Changing an antibody Fv against a PqqD family protein

The target is a PqqD family protein from Paracoccaceae: MSYVVSPDCVACDVDGGLAILNLKTNLYFGLDEVGAEVWGLLKEPTSVPELAQSIASNFEVSQAECENDISRLLDEMAQNGLVVRA

The starting Fv, numbered sequentially along each chain, is: VH: EVQLVESGAEVKKPGASVKVSCKASGYTFLDADIHWVRQAPGQRLEWMGWISPLIDVAKYSQKFQDRVTITRDTSASTAYMELSSLRSEDTAIYYCARDEIPFNGLGPYSGGTRIDYWGQGTLVTVSS VL: QSALTQPASVSGSPGQSITISCTGTSSDIGSYDSVSWFQQHPGKAPKLMLYDVSKRPSGVSSRFSGSKSGNTASLTISGLQAEDEADYYCSSPSDDELNVFGGGTKLTVL

Modelled complex:
């Protein structure tokens, strides 16, 4: 299962993270530093294991913990229209 | 106190362009969006467009998209609306209005629905 | 579509309650819970009275209340007062536009 950022969203760097605007809903969504890295990787279709591999190597966390956290983040992002299945 | 101060009244000929400024004070400029709304004499409010100063993205009404450009200057805390190819029916009061969108953490925030402070309006008169 | 439908005028006596309707479609009011209402006195900029259907900004009297059912939003003003005489506009996002205003309703207080 791969995800990609929604074409309806635009993003801007902010201190310590990312601000995302969903142009369809006109809702803003904030992401922290880890979430901003996930968003960047999802500019191309990417799976949870692939995301976790990149994030675990960059942020000094275990692979298993990273996959769980990323899955929860993607569920929230999908619920807010920020990502779609690729 | 939140204030939006617009530039002064303008008189234009058909075919010209007008650029109205909207200087914001009393809040952090990047923490709210700006709408532009016009009202011809005796007529209803008409939404023209909007800008997110933070992300620097604008959206326009389908009616105006070929003639309107909305921009901002963050160092001046100012939004601008430029309407080109003016016609007599463009004679109206042009308002800027703030859309309160607080950034105070992670998660979804509402936007585009809470237009709480308005500028004083800029009368643009288009006559031959 | 370019405007939400409002009655051209409504009237009431001091102390009465009145309701102003705002009717759209499933592509605006029907799909979005972001209806706003604005009061405009002659020569003045609009003032936000309600947002998100029924929420009042600080400083707006509790005499103003709002609701929505299907494609129709309603503004109710109870205990009508002379200063309530003004034009009232609703607005909503739509699938096509970030914001669409209604045609406006002139409220006369007799």
């Amino acid at each position: 299962m791969s995800y990609v950022v929604s074409p309806d969203c635009v993003a801007c760097d902010v201190d310590g993270g990312l601000a995302i605007l969903n142009l369809k809903t006109n809702l803003y969504f904030g992401l922290d530093e880890v979430g901003a890295e996930v968003w960047g990787l999802l500019k191309e279709p990417t799976s949870v294991p692939e995301l976790a591999q990149s994030i675990a190597s960059n942020f000094e966390v275990s692979q298993a913990e990273c996959e769980n956290d990323i899955s929860r983040l993607l569920d929230e992002m999908a619920q807010n229209g920020l990502v779609v299945r690729a | 106190e939140v204030q939006l101060v617009e530039s002064g009244a303008e008189v234009k000929k058909p075919g010209a362009s007008v650029k109205v400024s909207c200087k914001a004070s009393g809040y952090t400029f990047l923490d709210a969006d700006i709408h532009w709304v016009r009202q011809a004499p005796g007529q209803r409010l008409e939404w023209m467009g909007w800008i997110s100063p933070l992300i620097d993205v604008a959206k326009y009404s389908q009616k105006f998209q070929d003639r309107v450009t909305i921009t901002r200057d963050t160092s001046a805390s100012t939004a601008y609306m430029e309407l080109s190819s003016l016609r007599s029916e463009d004679t109206a009061i042009y308002y800027c209005a703030r859309d309160e969108i607080p950034f105070n953490g992670l998660g979804p925030y509402s936007g585009g629905t809470r237009i709480d402070y308005w500028g004083q309006g800029t009368l643009v008169t288009v006559s031959s | 579509q370019s405007a939400l439908t409002q009655p051209a005028s409504v009237s009431g006596s001091p102390g009465q309650s009145i309701t102003i309707s705002c009717t759209g479609t499933s592509s605006d009011i029907g799909s979005y819970d972001s209806v706003s209402w604005f009061q405009q006195h002659p020569g003045k900029a609009p003032k936000l009275m309600l947002y998100d259907v029924s929420k009042r900004p600080s400083g707006v009297s509790s005499r103003f209340s709002g609701s929505k059912s299907g494609n129709t939003a309603s503004l109710t003003i109870s205990g009508l007062q002379a200063e309530d005489e003004a034009d009232y506009y609703c607005s909503s996002p739509s699938d096509d536009e970030l914001n669409v205003f209604g045609g406006g309703t002139k409220l006369t207080v007799l």

Every structure and every verdict on binding here comes from computational prediction, with nothing measured.

What happens when heavy-chain D33S and G112D are made together? D33 lies against target Y28 and hydrogen-bonds to it, while G112 has no lasting contact with the target. The variant underperforms the starting design in silico. It cannot be placed reliably on the target; losing the aspartate's hydrogen bond is a plausible cause, but the new charge at 112 could also matter.

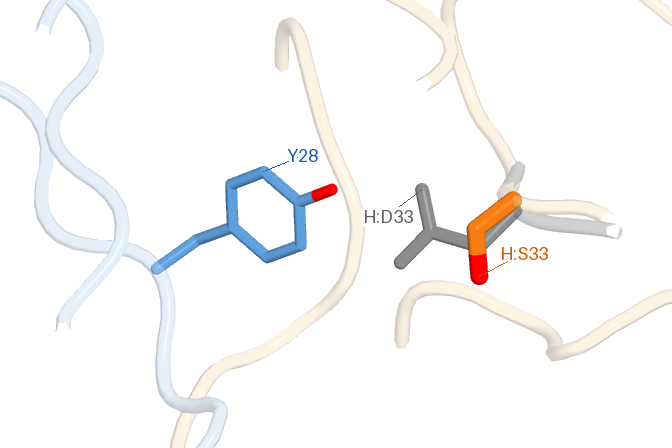
Heavy-chain D33S overlaid on the earlier pose near target Y28, with the old side chain gray, the new one orange and the target residue blue. Only one of the repeated predictions is pictured each time, with dashes for its possible hydrogen bonds; the text goes by what most predictions agree on, which may be fewer bonds.

Heavy-chain S52 also hydrogen-bonds to target Y28. What does S52V do on its own? This change is predicted to destabilize the complex, and no dependable arrangement emerges. Valine has no hydroxyl and adds a branch, so it may both remove the bond and crowd the tyrosine.

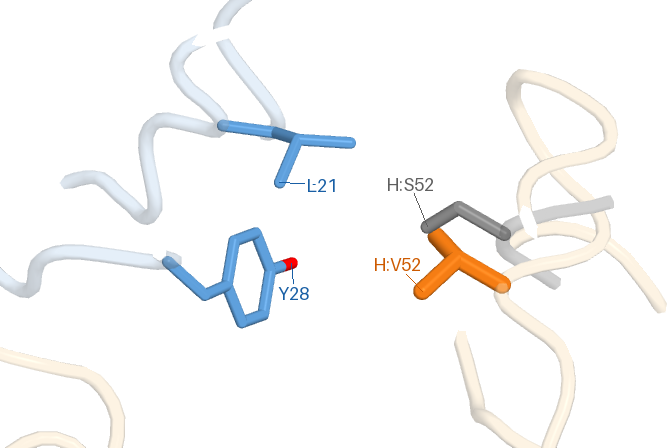
Heavy-chain S52V beside target L21 and Y28.

How does the starting design respond to heavy-chain A58T with G111P? A58 makes no consistent contact, and G111 shares a backbone hydrogen bond with target N26. The modelled interface improves greatly, making this the best design so far. The backbone bond disappears, but proline rests against target N26 and Y28, and heavy-chain K59 gains a hydrogen bond to that N26. T58 still makes no steady contact, so the packing and stiffness of proline are the likelier explanation, though the two changes are not separated.

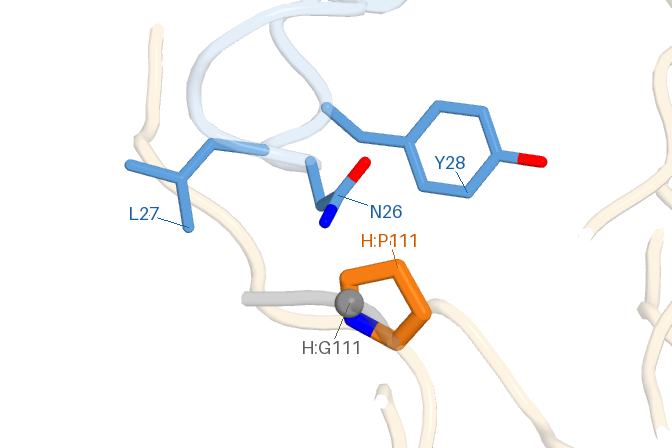
Heavy-chain G111P with target N26, L27 and Y28.

Suppose heavy-chain I55F and P108W are added, where I55 touches target V10 and P108 lies on target L27 and F29. How do two new aromatic side chains fare? The variant underperforms the best design so far in silico. F55 spreads over a broad patch and W108 reaches target N80, but other contacts go, including heavy-chain W50 on target Y28 and F103 on target F29. The added bulk may displace its neighbors.

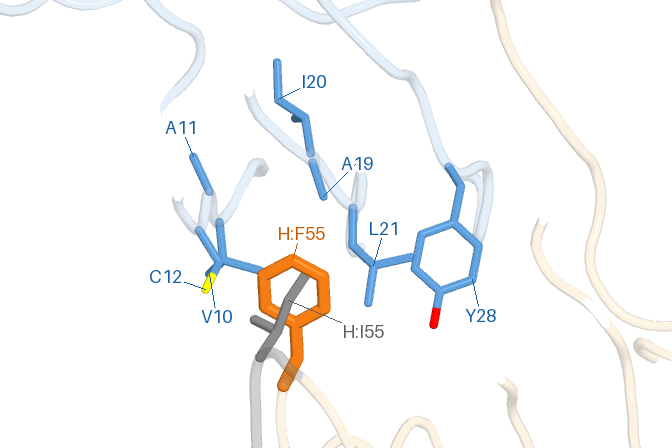
Heavy-chain I55F among target V10, A11, C12, A19, I20, L21 and Y28.

And what of heavy-chain I55F alone, replacing the isoleucine that touches only target V10? It is predicted to stabilize the complex and is kept. The ring covers target V10, A11, C12, A19, I20, L21 and Y28, a largely hydrophobic stretch of strands that probably suits a broad, flat side chain. The comparison also points to P108W as the liability in the previous pair, despite its extra contacts.

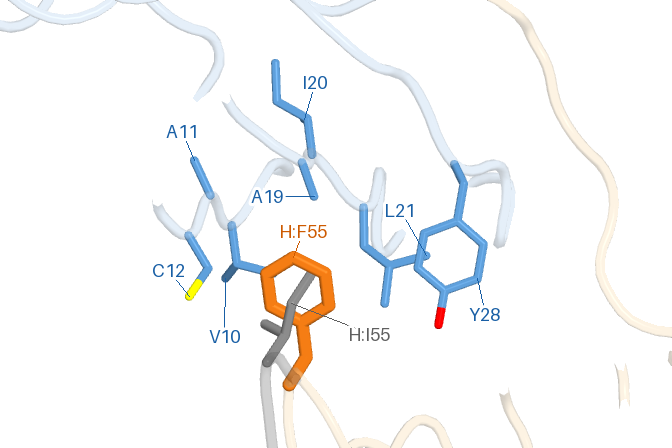
Heavy-chain I55F as a single change, with target V10, A11, C12, A19, I20, L21 and Y28.

Heavy-chain Y109 leans on target Y28 and shares a backbone hydrogen bond with it, while light-chain L98 only grazes target N26. What follows from heavy-chain Y109F with light-chain L98V? The modelled interface is about as good as before, and the pair is not adopted. Both new residues reproduce the old contacts, which suggests that the hydroxyl at 109 contributes little.

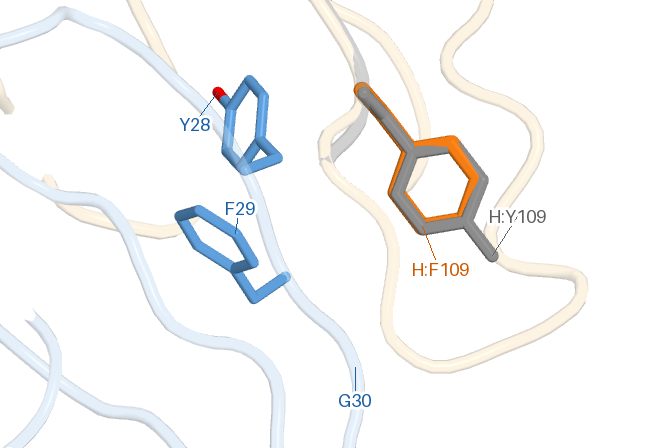
Heavy-chain Y109F next to target Y28, F29 and G30.

What if heavy-chain D33Y and S52W put aromatic rings in place of the two side chains that hydrogen-bond to target Y28? The modelled interface deteriorates sharply. Both rings touch Y28, and W52 also reaches target A19 and L21, but both hydrogen bonds vanish and heavy-chain W50 and F55 lose contact with Y28. The new packing apparently cannot repay what it displaces.

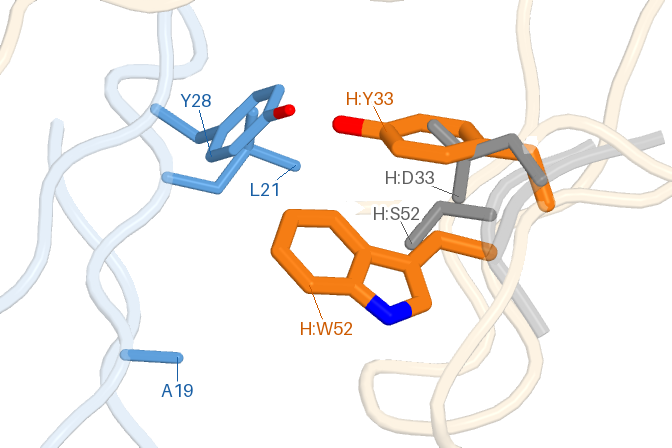
Heavy-chain S52W and D33Y with target A19, L21 and Y28.

How about heavy-chain S52V with Y109M, changing a serine that hydrogen-bonds to target Y28 and a ring that lies against it? In silico, the variant underperforms by a wide margin. Methionine keeps the backbone bond and touches target Y28 and F29. Valine meets target L21 and Y28 without a hydrogen bond, and heavy-chain W50 and F55 again come off Y28. Since S52V was unfavorable alone, it probably bears some of the blame.

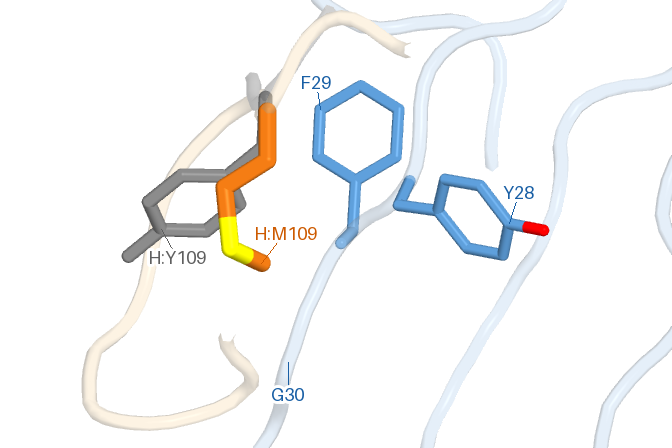
Heavy-chain Y109M alongside target Y28, F29 and G30.

Heavy-chain D33I and S52K exchange the hydrogen-bonding partners of target Y28 for a hydrophobic residue and a positive one. Where does that lead? The pair is predicted to destabilize the complex severely, and no trustworthy placement is found. Isoleucine's side chain cannot hydrogen-bond, and lysine is probably too long to stand in for serine.

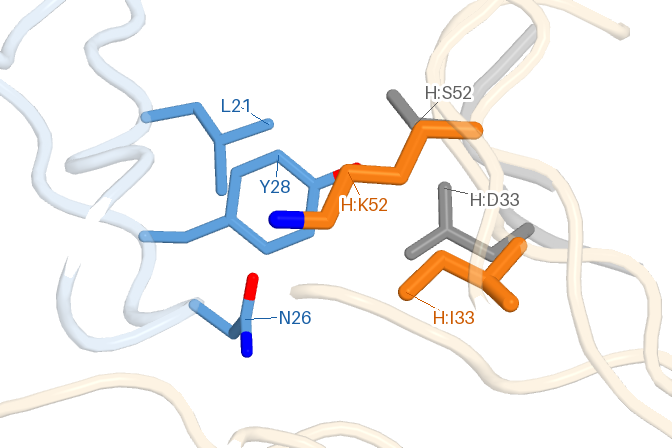
Heavy-chain S52K and D33I overlaid on the earlier pose, with target L21, N26 and Y28.

What comes of heavy-chain P111Y with light-chain L98V, given that P111 sits against target Y28 and L98 brushes target N26? The modelled interface deteriorates. Y111 leaves Y28 and merely skims target L27, while V98 behaves much like leucine. L98V was part of a neutral pair earlier, so losing the compact proline is the more likely cause.

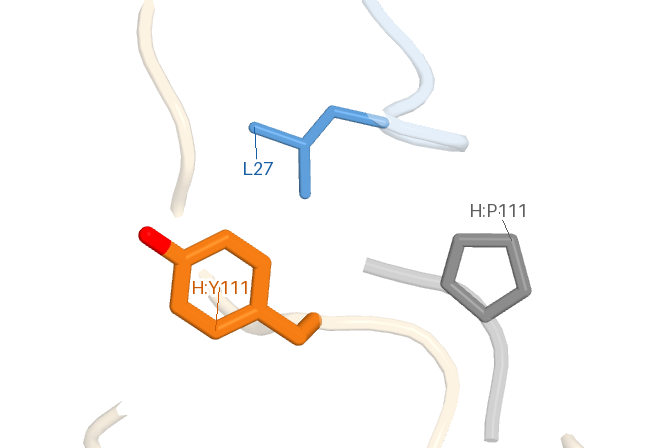
Heavy-chain P111Y near target L27, with the old binder overlaid on the new pose.

Heavy-chain F103 contacts target Y28, F29 and G30, whereas light-chain S31 has no regular partner on the target. What is the effect of heavy-chain F103I with light-chain S31G? This variant outperforms the best design so far in silico, and both changes carry forward. I103 touches only Y28, but heavy-chain G105 gains a backbone hydrogen bond to target G30. A smaller side chain may let the loop settle along the strand, although a contribution from S31G cannot be excluded.

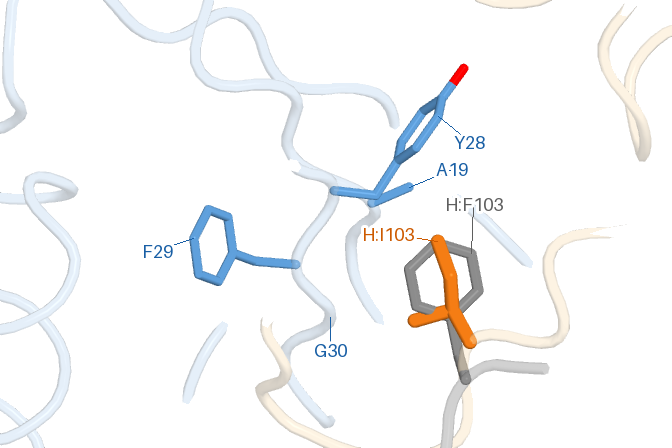
Heavy-chain F103I with target A19, Y28, F29 and G30.

What does heavy-chain F55G do, at the ring that spans the patch around target V10, A19 and L21? The change is predicted to destabilize the complex. Glycine scarcely reaches V10, and heavy-chain I103 loses target Y28. Heavy-chain L54 moves onto target V10, I20 and L21, but seems only a partial substitute for the ring.

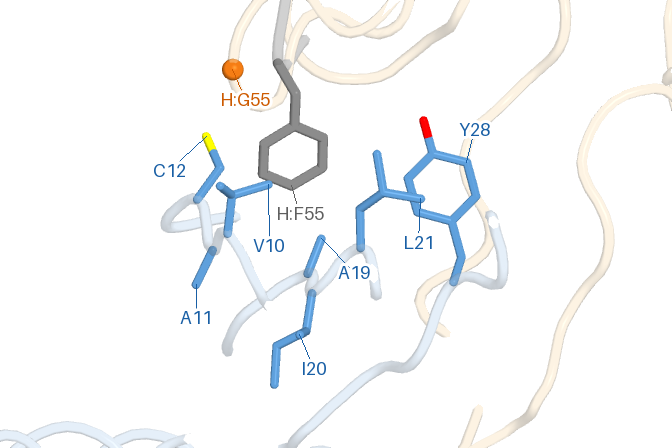
Heavy-chain F55G facing target V10, A11, C12, A19, I20, L21 and Y28.

Heavy-chain I103 and Y109 both rest on target Y28. How does the design take I103F, restoring the earlier residue, together with Y109A? It underperforms heavily in silico. F103 touches target A19 and Y28, while A109 keeps its backbone bond to Y28 but no longer packs against it. The missing ring probably matters, though the reversal at 103 may add to the loss.

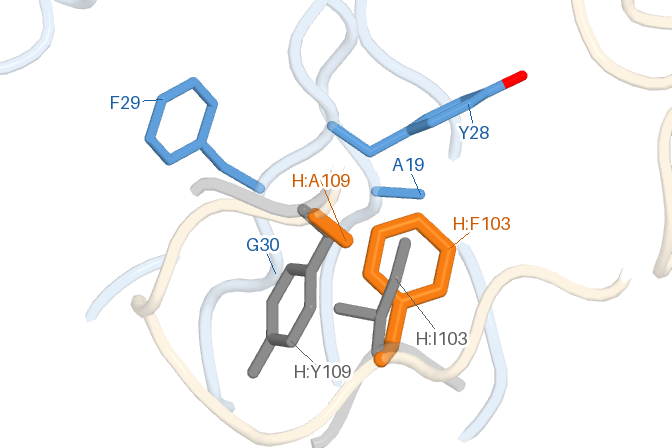
Heavy-chain I103F and Y109A with target A19, Y28, F29 and G30.

What if the aromatic ring moves one place along, through heavy-chain Y109Q and S110F? Y109 lies on target Y28, and S110 has only a glancing contact with target L27. The modelled interface deteriorates greatly. Yet Q109 keeps both the backbone bond and contact with Y28, and F110 settles on L27. The contacts do not explain this result; perhaps flexible, polar glutamine is a poor replacement for a ring.

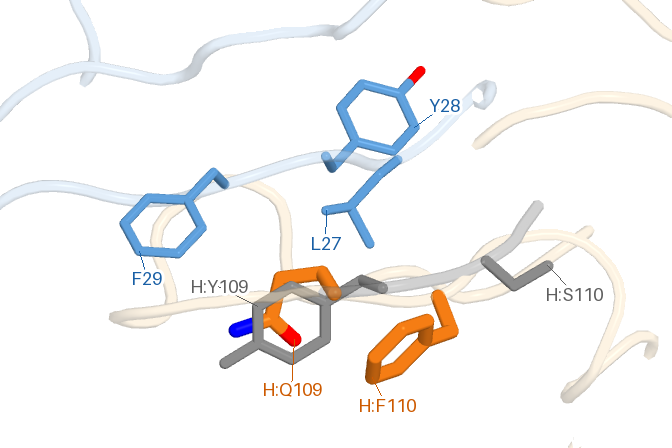
Heavy-chain Y109Q and S110F beside target L27, Y28 and F29.

Heavy-chain P53 has no stable contact, and G107 lightly brushes target Y28 and F29. What do P53I and G107T bring? Together they are predicted to stabilize the complex, giving a new best design so far. Neither gains a contact itself. Instead, heavy-chain I103 reaches target F29, and heavy-chain L106 meets target F29 and L31 while giving up a backbone bond to G30. An indirect adjustment of the loops seems likely, with neither change singled out.

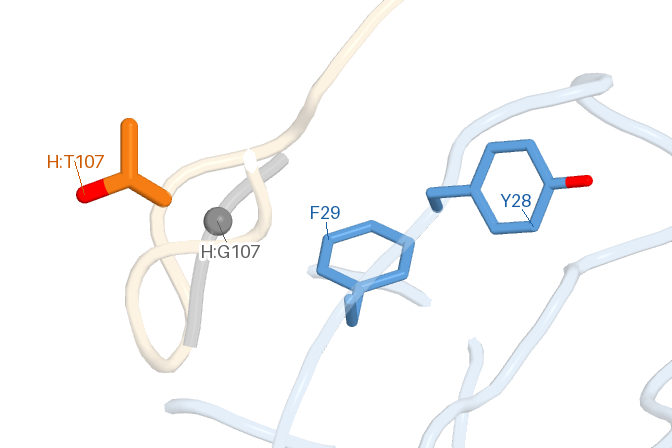
Heavy-chain G107T near target Y28 and F29.

How do heavy-chain S52K and V57S fare, when S52 hydrogen-bonds to target Y28 and V57 nestles against target L21 and L23? The variant underperforms badly in silico, with no convincing position on the target. Lysine may crowd Y28, and serine would offer the two leucines less hydrophobic surface, so either change could contribute.

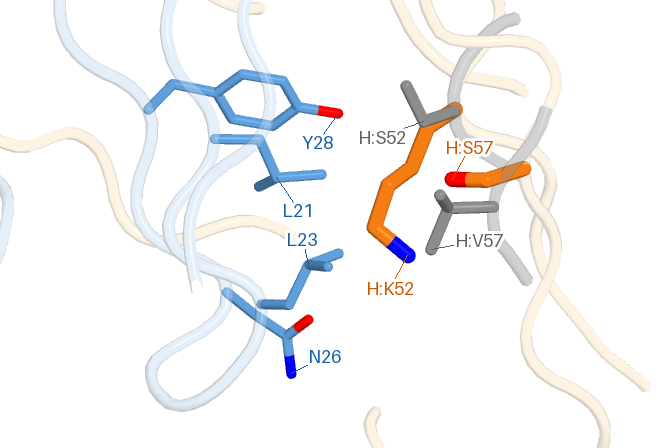
Heavy-chain S52K and V57S with target L21, L23, N26 and Y28.

What happens with heavy-chain Y109R alone, where tyrosine both lies on target Y28 and pairs with its backbone? The modelled interface deteriorates. Arginine preserves the backbone bond but loses the packing. With no second change involved, this is the clearest sign that the side chain at 109 matters in its own right.

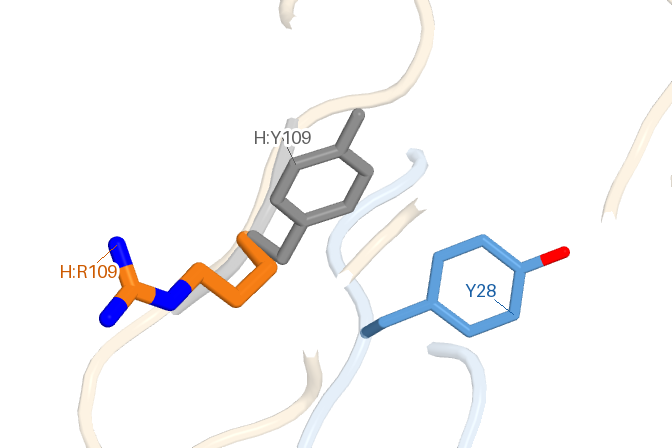
Heavy-chain Y109R next to target Y28.

And how does heavy-chain S52W behave alone, replacing one hydrogen-bonding partner of target Y28 while heavy-chain D33 stays? It is predicted to destabilize the complex strongly. No reliable pose results, so the reason is an inference: like valine and lysine, tryptophan probably fits poorly where a small hydroxyl meets the tyrosine.

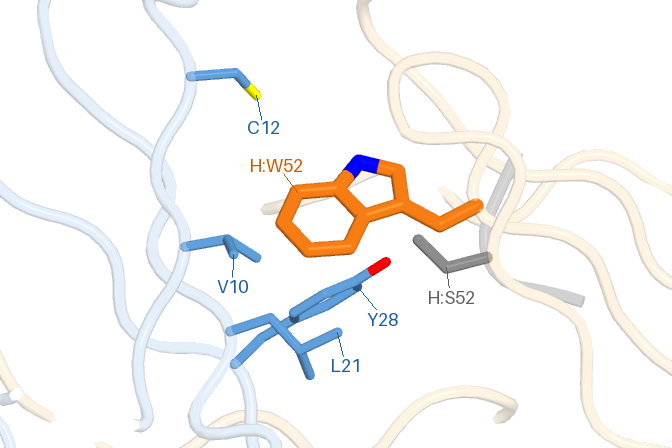
Heavy-chain S52W with target V10, C12, L21 and Y28.

The best design overall carries heavy-chain P53I, I55F, A58T, F103I, G107T and G111P with light-chain S31G. It far outperforms the starting design in silico, and its interface is predicted with confidence. Its sequence is: VH: EVQLVESGAEVKKPGASVKVSCKASGYTFLDADIHWVRQAPGQRLEWMGWISILFDVTKYSQKFQDRVTITRDTSASTAYMELSSLRSEDTAIYYCARDEIPINGLTPYSPGTRIDYWGQGTLVTVSS VL: QSALTQPASVSGSPGQSITISCTGTSSDIGGYDSVSWFQQHPGKAPKLMLYDVSKRPSGVSSRFSGSKSGNTASLTISGLQAEDEADYYCSSPSDDELNVFGGGTKLTVL

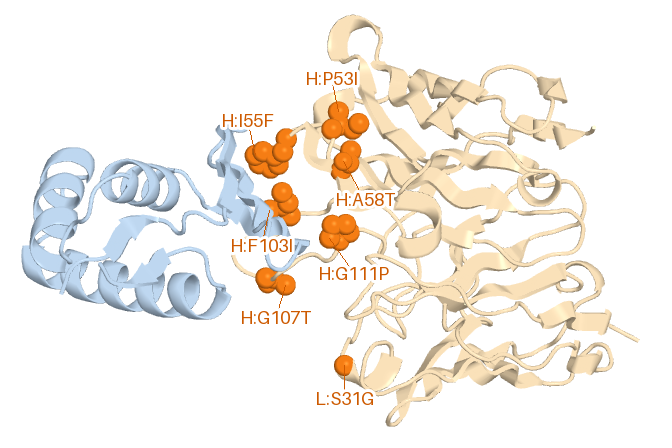
The final complex, with the target pale blue, the binder pale orange and side chains that differ from the start as orange spheres.

What, then, does this target want from a binder? The predictions favor a heavy chain that surrounds target Y28, with short hydrogen-bonding side chains at D33 and S52 and packing from I101, I103, Y109 and P111. They favor an aromatic ring at heavy-chain 109, where tyrosine and phenylalanine appear comparable, and phenylalanine at heavy-chain 55 to cover the hydrophobic strands around target V10 and L21. Heavy-chain V57, L106 and P108 extend the nonpolar contact, while the backbones of heavy-chain G105 and Y109 pair with target G30 and Y28. The light chain offers only L98 against target N26.

The predictions disfavor larger residues at heavy-chain 52, removal of the rings at 55 and 109, and variants that replace D33 or put bulky aromatics in place of the prolines at 108 and 111. Extra contacts alone are a poor guide: the favored designs add packing while keeping the hydrogen bonds to target Y28 intact.